# Shaping a minibinder's interface with HypC

The target is the bacterial hydrogenase maturation factor HypC: MCLAIPGRVLSTVGDDPLTRVARVDFGGIVKEINLAFTPEAEIGDYVLVHVGFAITVIDEAEAARVFEHLERIGEIEAELESGPAS

The starting design is a helical minibinder of 70 residues: SPDEELEMILRLIKKSKVAKRVLANIRRVLKIFKAALKAAAEKGGMSDERIAMLRTMKRRAKIMIRVLNN

Predicted structure:
Amino acid sequence: MCLAIPGRVLSTVGDDPLTRVARVDFGGIVKEINLAFTPEAEIGDYVLVHVGFAITVIDEAEAARVFEHLERIGEIEAELESGPAS
Amino acid sequence: SPDEELEMILRLIKKSKVAKRVLANIRRVLKIFKAALKAAAEKGGMSDERIAMLRTMKRRAKIMIRVLNN
Repeated sequence: MCLAIPGRVLSTVGDDPLTRVARVDFGGIVKEINLAFTPEAEIGDYVLVHVGFAITVIDEAEAARVFEHLERIGEIEAELESGPAS
Repeated sequence: SPDEELEMILRLIKKSKVAKRVLANIRRVLKIFKAALKAAAEKGGMSDERIAMLRTMKRRAKIMIRVLNN
């Protein structure tokens, strides 16, 4: 059930495409996220994060739509599986 | 699976106007990932953990390209 979670870029470290990372805020929880797929990401941007990687930069309206859609799918799968591991 | 979840997310992004920009960026960084892995194989100096990360990123980049490019 690990879906893409939107977060906001607080800071970035590195100019090397291999090692560039961001500290991303997920509603108060900050995680280090690899930006190798999203070289355009800057401080203040929203990104969709999947398994430690930002997969795209999105605006706030897109984040809301994607999150809402994924939440519906996640609710269905969680109900069917009934646990943290499937 | 993680791969199936990634494909579903990419289908949503594909309908957005950012999809072409994302595709171009992923193609560019895939070349960089391949070059980094080649250099590590020839010279060493990269940790096993870093190499595993690059292989994962390379695999995901290929999936993204396949889905976004139709």

The site on HypC consists mostly of strands and loops. It offers nonpolar side chains such as Leu18, Phe37, Phe53 and Ile55, the polar ring of His50, and acidic residues including Asp16, Glu40, Asp59 and Glu62.

All structures and outcomes here are computed predictions, untested by experiment. Each mutant is made from the baseline, the best design so far, and compared with it. Mutations are always in the binder.

## Helices 2 and 3 across the site

With Phe33→Ala in helix 2, the design is far more likely to bind, by the model, and becomes the baseline. The starting design cannot be placed reliably on the target, whereas the mutant docks with Ala33 just brushing target Leu18. The bulky ring may have obstructed docking, though there is no trustworthy earlier pose to confirm this.

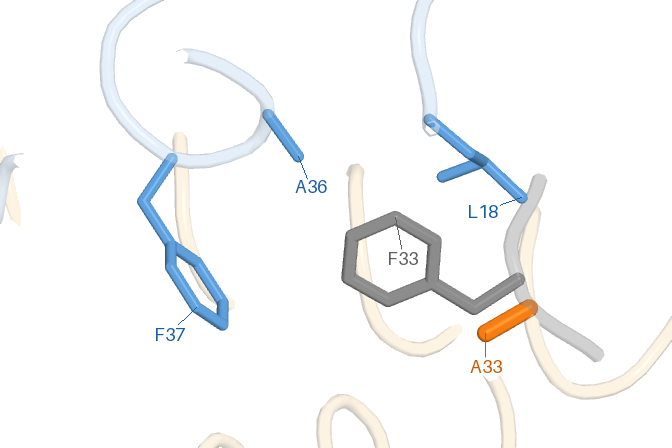
Phe33→Ala, with the old side chain in gray, the new one in orange, and target Leu18, Ala36 and Phe37 in blue. In every panel, a dashed line is a polar contact in that particular model; the description keeps to bonds found in a majority of the models.

Met64→Val, in helix 3, is predicted to bind more weakly and is dropped. Methionine rests against target Phe37, which the shorter, branched valine apparently cannot reach. Binder Ile26, Met57 and Arg60 pick up contact with that ring, but binder Ala61 leaves it, and binder Arg21 loses its salt bridge to target Glu40 and its hydrogen bond to the backbone of target Val57.

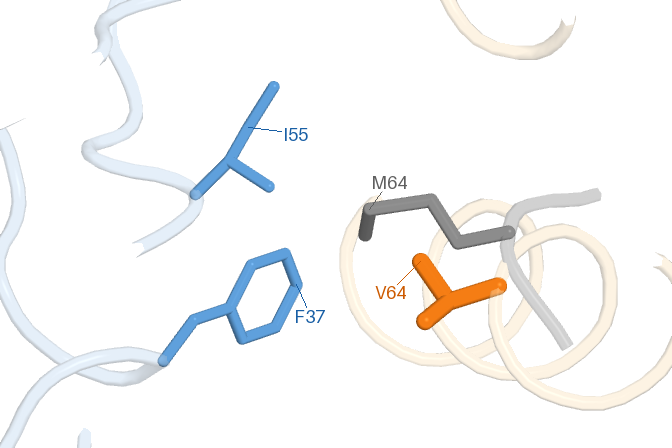
Met64→Val, shown with target Phe37 and Ile55.

Val18→Tyr, early in helix 2, is predicted to bind more tightly and is carried forward. Valine only grazes target Thr56, Val57 and Glu62. Tyrosine lies against target Ile58 and Glu62 and hydrogen-bonds to the backbone of Asp59, so its long ring and polar tip seem to suit this mixed surface. Binder Lys17 also gains a salt bridge to target Asp59 and binder Ile26 meets target Phe37, although binder Arg21 releases the backbone of target Val57.

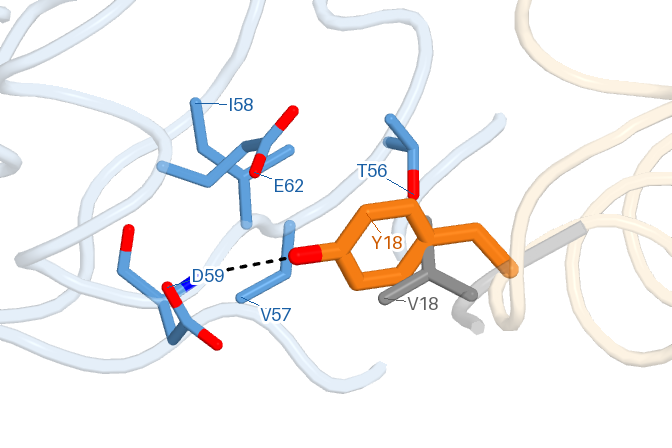
Val18→Tyr beside target Thr56, Val57, Ile58, Asp59 and Glu62.

Thr56→Ile in the binder's helix 3 leaves predicted binding about the same, so the baseline stands. Neither side chain holds a lasting contact with HypC in this comparison, which suggests that the added nonpolar surface goes unused.

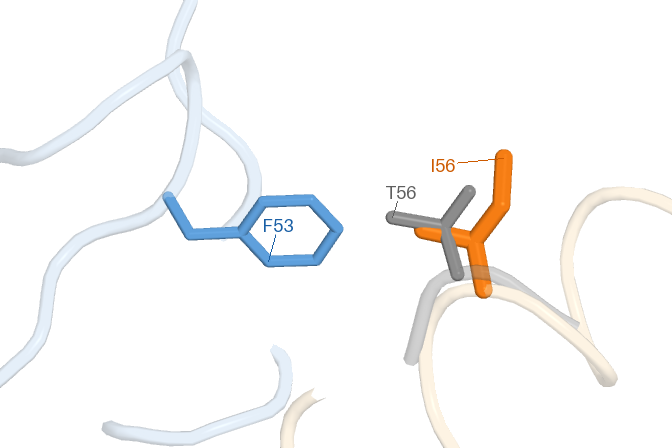
Binder Thr56→Ile, shown with target Phe53.

## Along the target from His50 to Glu62

The helix 2 mutant Val22→Thr is about as likely to bind as the baseline, by the model, and is not kept. Threonine, similar to valine in shape, preserves the packing against target Thr56 and adds a hydrogen bond to it, while binder Met64 gains contact with target Ile55. The new bond may merely repay the cost of taking a hydroxyl out of water.

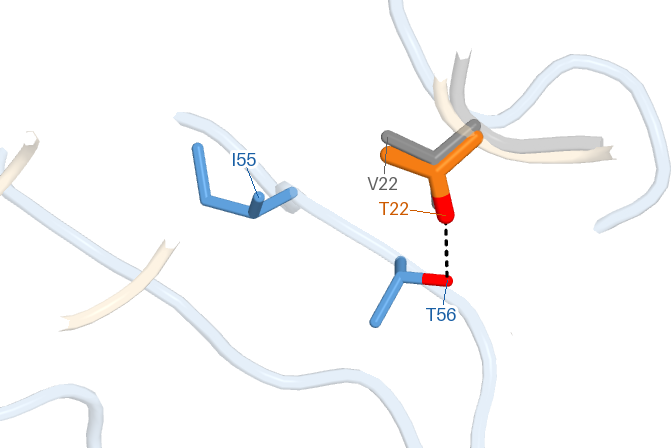
Val22→Thr next to target Ile55 and Thr56.

Lys17→Arg, in the loop before helix 2, makes no clear difference to predicted binding, and lysine stays. Arginine retains the salt bridge to target Asp59 and forms another with Glu62. Water competes strongly for surface charges, which could explain why the extra pairing brings little.

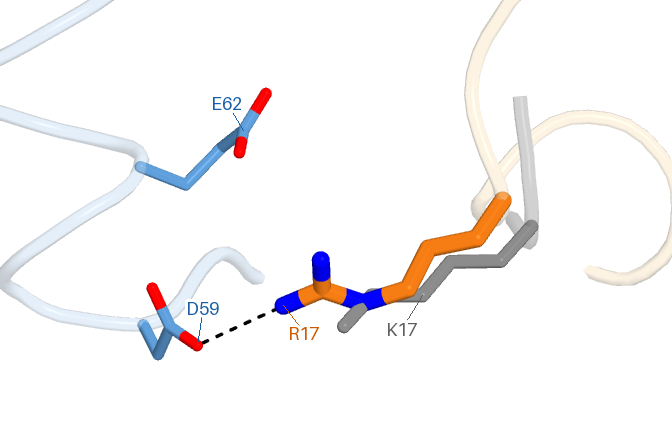
Lys17→Arg with target Asp59 and Glu62.

For Pro2→Glu, at the start of helix 1, predicted binding is essentially level and the baseline is retained. Proline skims target His50, whereas glutamate settles against target Val51. A contact so near the chain's end may be too mobile to matter.

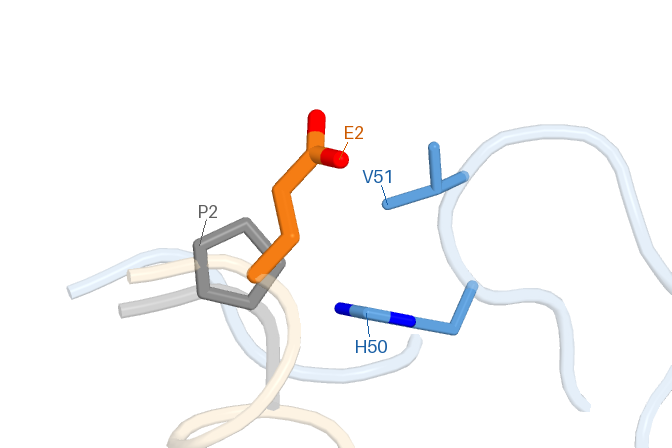
Pro2→Glu near target His50 and Val51.

Arg60→His in helix 3 is predicted to bind far more weakly and is discarded. Arginine hydrogen-bonds to both the backbone and the side chain of target His50 and lies against target Phe53. Histidine, shorter and usually neutral, keeps none of this. Binder Glu5 also loses its hydrogen bond and packing with His50, although binder Leu6 moves against that residue. Arginine's reach and hydrogen-bond donors probably organize this patch.

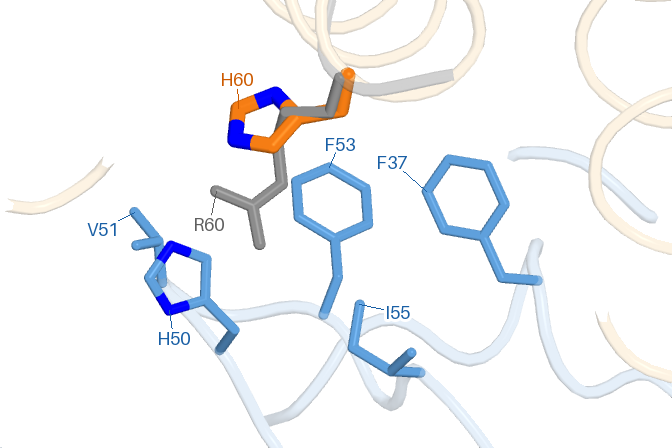
Arg60→His among target Phe37, His50, Val51, Phe53 and Ile55.

## The target-facing sides of helices 2 and 3

Ile26→Ala in helix 2 makes binding more likely, by the model, and joins the baseline. Isoleucine presses on target Phe37, while alanine makes only glancing contact. Elsewhere, binder Arg60 now reaches Phe37 and binder Ile9 packs against target Ile55. Trimming this side chain plausibly lets the other helices sit closer.

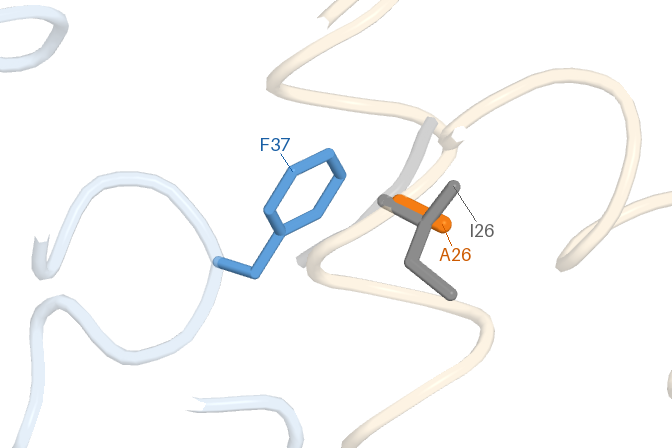
Ile26→Ala beside target Phe37.

Further along helix 2, Ile32→Ser is predicted to bind about as tightly as the baseline and is set aside. Isoleucine contacts target Pro17 and Leu18. Serine keeps only Leu18, while binder Met8 gains packing with target Leu3. The Pro17 contact thus appears dispensable, or else its loss is offset.

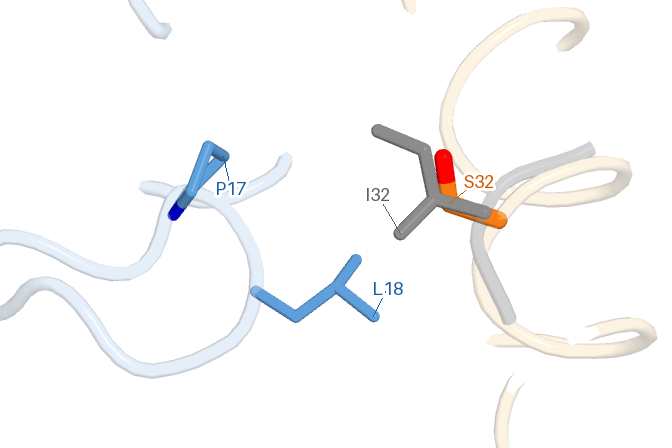
Ile32→Ser with target Pro17 and Leu18.

With Val22→Tyr, also in helix 2, the design is far less likely to bind, by the model, so valine remains. Tyrosine still meets target Thr56, now joined by binder Ile13, and hydrogen-bonds to the backbone of target Val57. However, binder Tyr18 loses its hold on target Ile58 and the Asp59 backbone, and binder Lys17 loses its salt bridge to Asp59. Since threonine is tolerated here, the likely problem is bulk that displaces the neighbors.

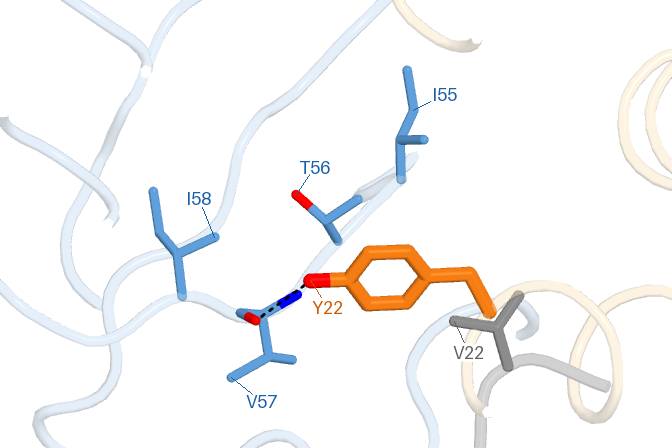
Val22→Tyr alongside target Ile55, Thr56, Val57 and Ile58.

Weaker binding is predicted for Ala61→Thr in helix 3, which is not adopted. Alanine fits against target Phe37, but threonine hardly engages it. Packing also disappears between binder Thr56 and target Phe53, binder Met57 and target Ala36, and binder Arg60 and target Phe37. The branched side chain may wedge the helix away.

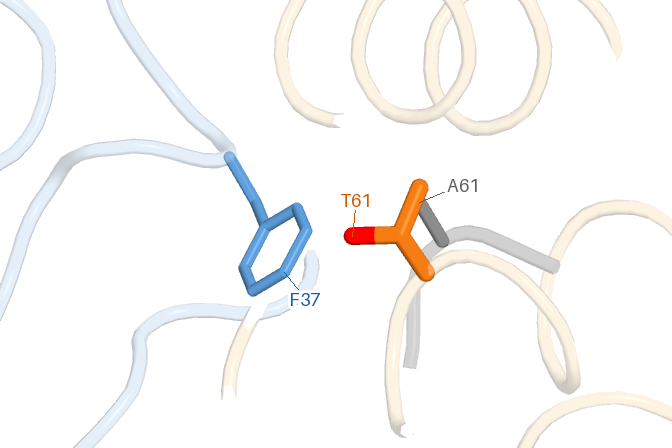
Ala61→Thr next to target Phe37.

## Helix 1 and the interface rim

Leu6→Asn in helix 1 lowers the modelled likelihood of binding, and leucine stays. Both side chains only brush target His50 and Ile55, so their own contacts do not explain the result. The effect may be indirect: asparagine favors helices less than leucine does, and packing is lost between binder Glu5 and target His50 and between binder Ile9 and target Ile55.

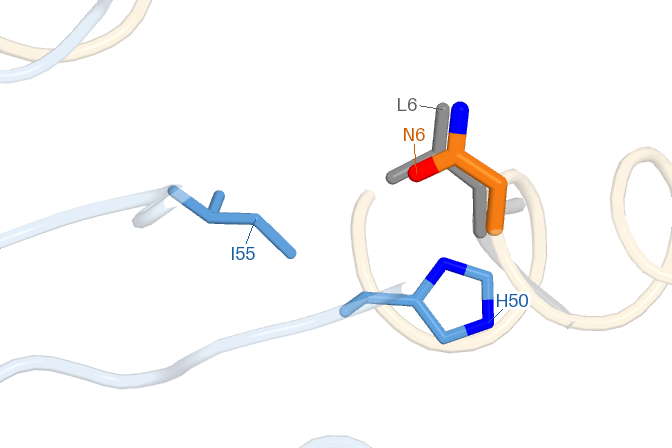
Leu6→Asn with target His50 and Ile55.

Met8→Tyr, in the same helix, is predicted to bind much as the baseline does and is passed over. Methionine makes faint contact with target Leu3, and the aromatic replacement finds no consistent partner.

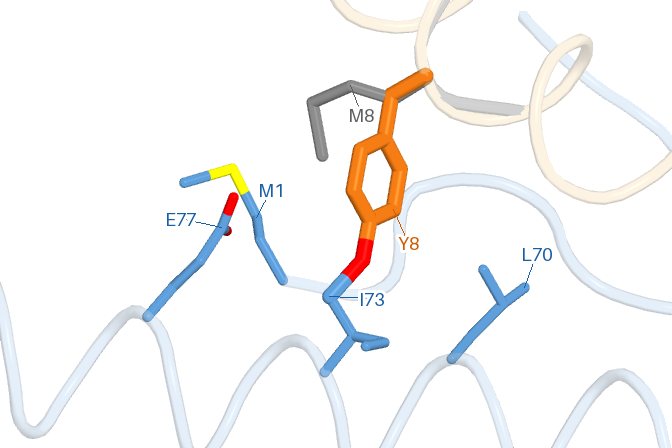
Met8→Tyr, with the old binder laid onto the new pose and target Met1, Leu70, Ile73 and Glu77 drawn.

Met8→Gln also leaves predicted binding about level, so methionine is retained. Glutamine gives up the light touch on target Leu3 without establishing another. With aromatic and polar replacements both tolerated, this position probably contributes little to the interface.

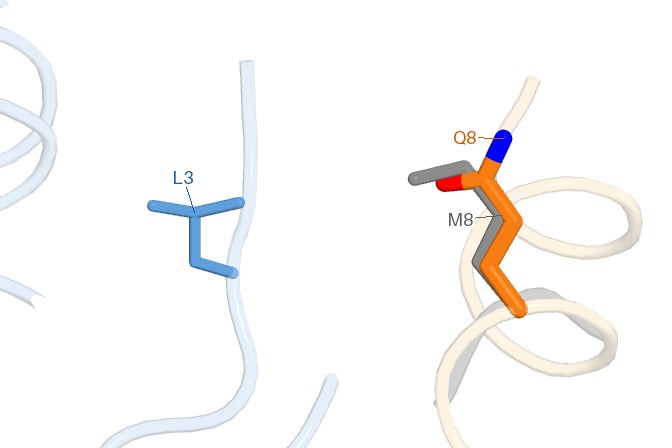
Met8→Gln, shown with target Leu3.

The helix 3 mutant Leu54→Tyr is neither clearly more nor less likely to bind, by the model, and the baseline holds. Either side chain rests on target Leu18. Binder Met8 gains packing with target Leu3, as does binder Arg50 with target Thr19, but these peripheral contacts seem to add little.

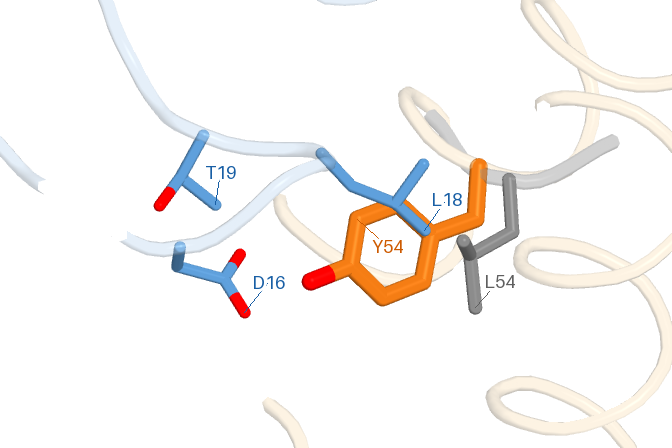
Leu54→Tyr near target Asp16, Leu18 and Thr19.

## The whole interface

The best design combines Val18→Tyr, Ile26→Ala and Phe33→Ala and is far more likely to bind than the starting design, by the model. Its sequence is: SPDEELEMILRLIKKSKYAKRVLANARRVLKIAKAALKAAAEKGGMSDERIAMLRTMKRRAKIMIRVLNN

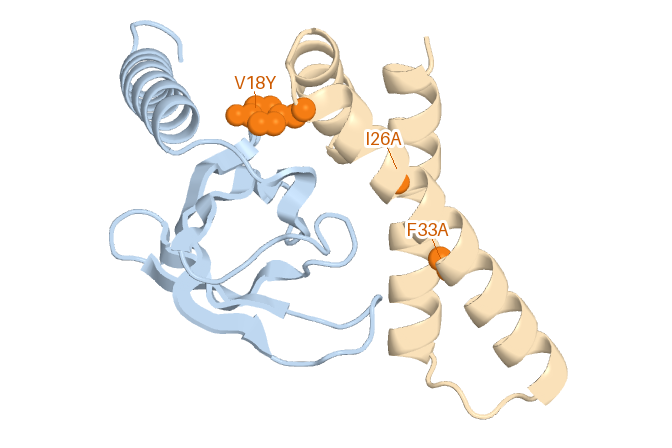
The final complex, with HypC in pale blue, the binder in pale orange, and the side chains of binder Tyr18, Ala26 and Ala33 as orange spheres.

The predictions favor a nonpolar center built around target Phe37, which binder Val29, Ala61 and Met64 cover in the confidently modelled complex. Binder Met57 spans target Leu18, Ala36 and Phe53, binder Ile32 and Leu54 also meet Leu18, and binder Ile9 reaches target Ile55. Fit appears to matter more than bulk: alanine is preferred at binder positions 26, 33 and 61, but long, flexible methionine at 64.

Around that center, the predictions favor side chains that combine packing with hydrogen bonds. Binder Arg60 and Glu5 engage target His50, binder Asn25 bonds to target Glu40 and the Phe37 backbone, and binder Tyr18 reaches the backbone of target Asp59. Positive charges at binder positions 17 and 50 complement target Asp59 and Asp16, respectively.

In the binder, the predictions argue against a large ring at position 22 or 33, histidine at 60, threonine at 61, valine at 64 and asparagine at 6. Extra contacts at the rim bring little predicted benefit, and a new contact is best avoided when it costs neighboring residues their own.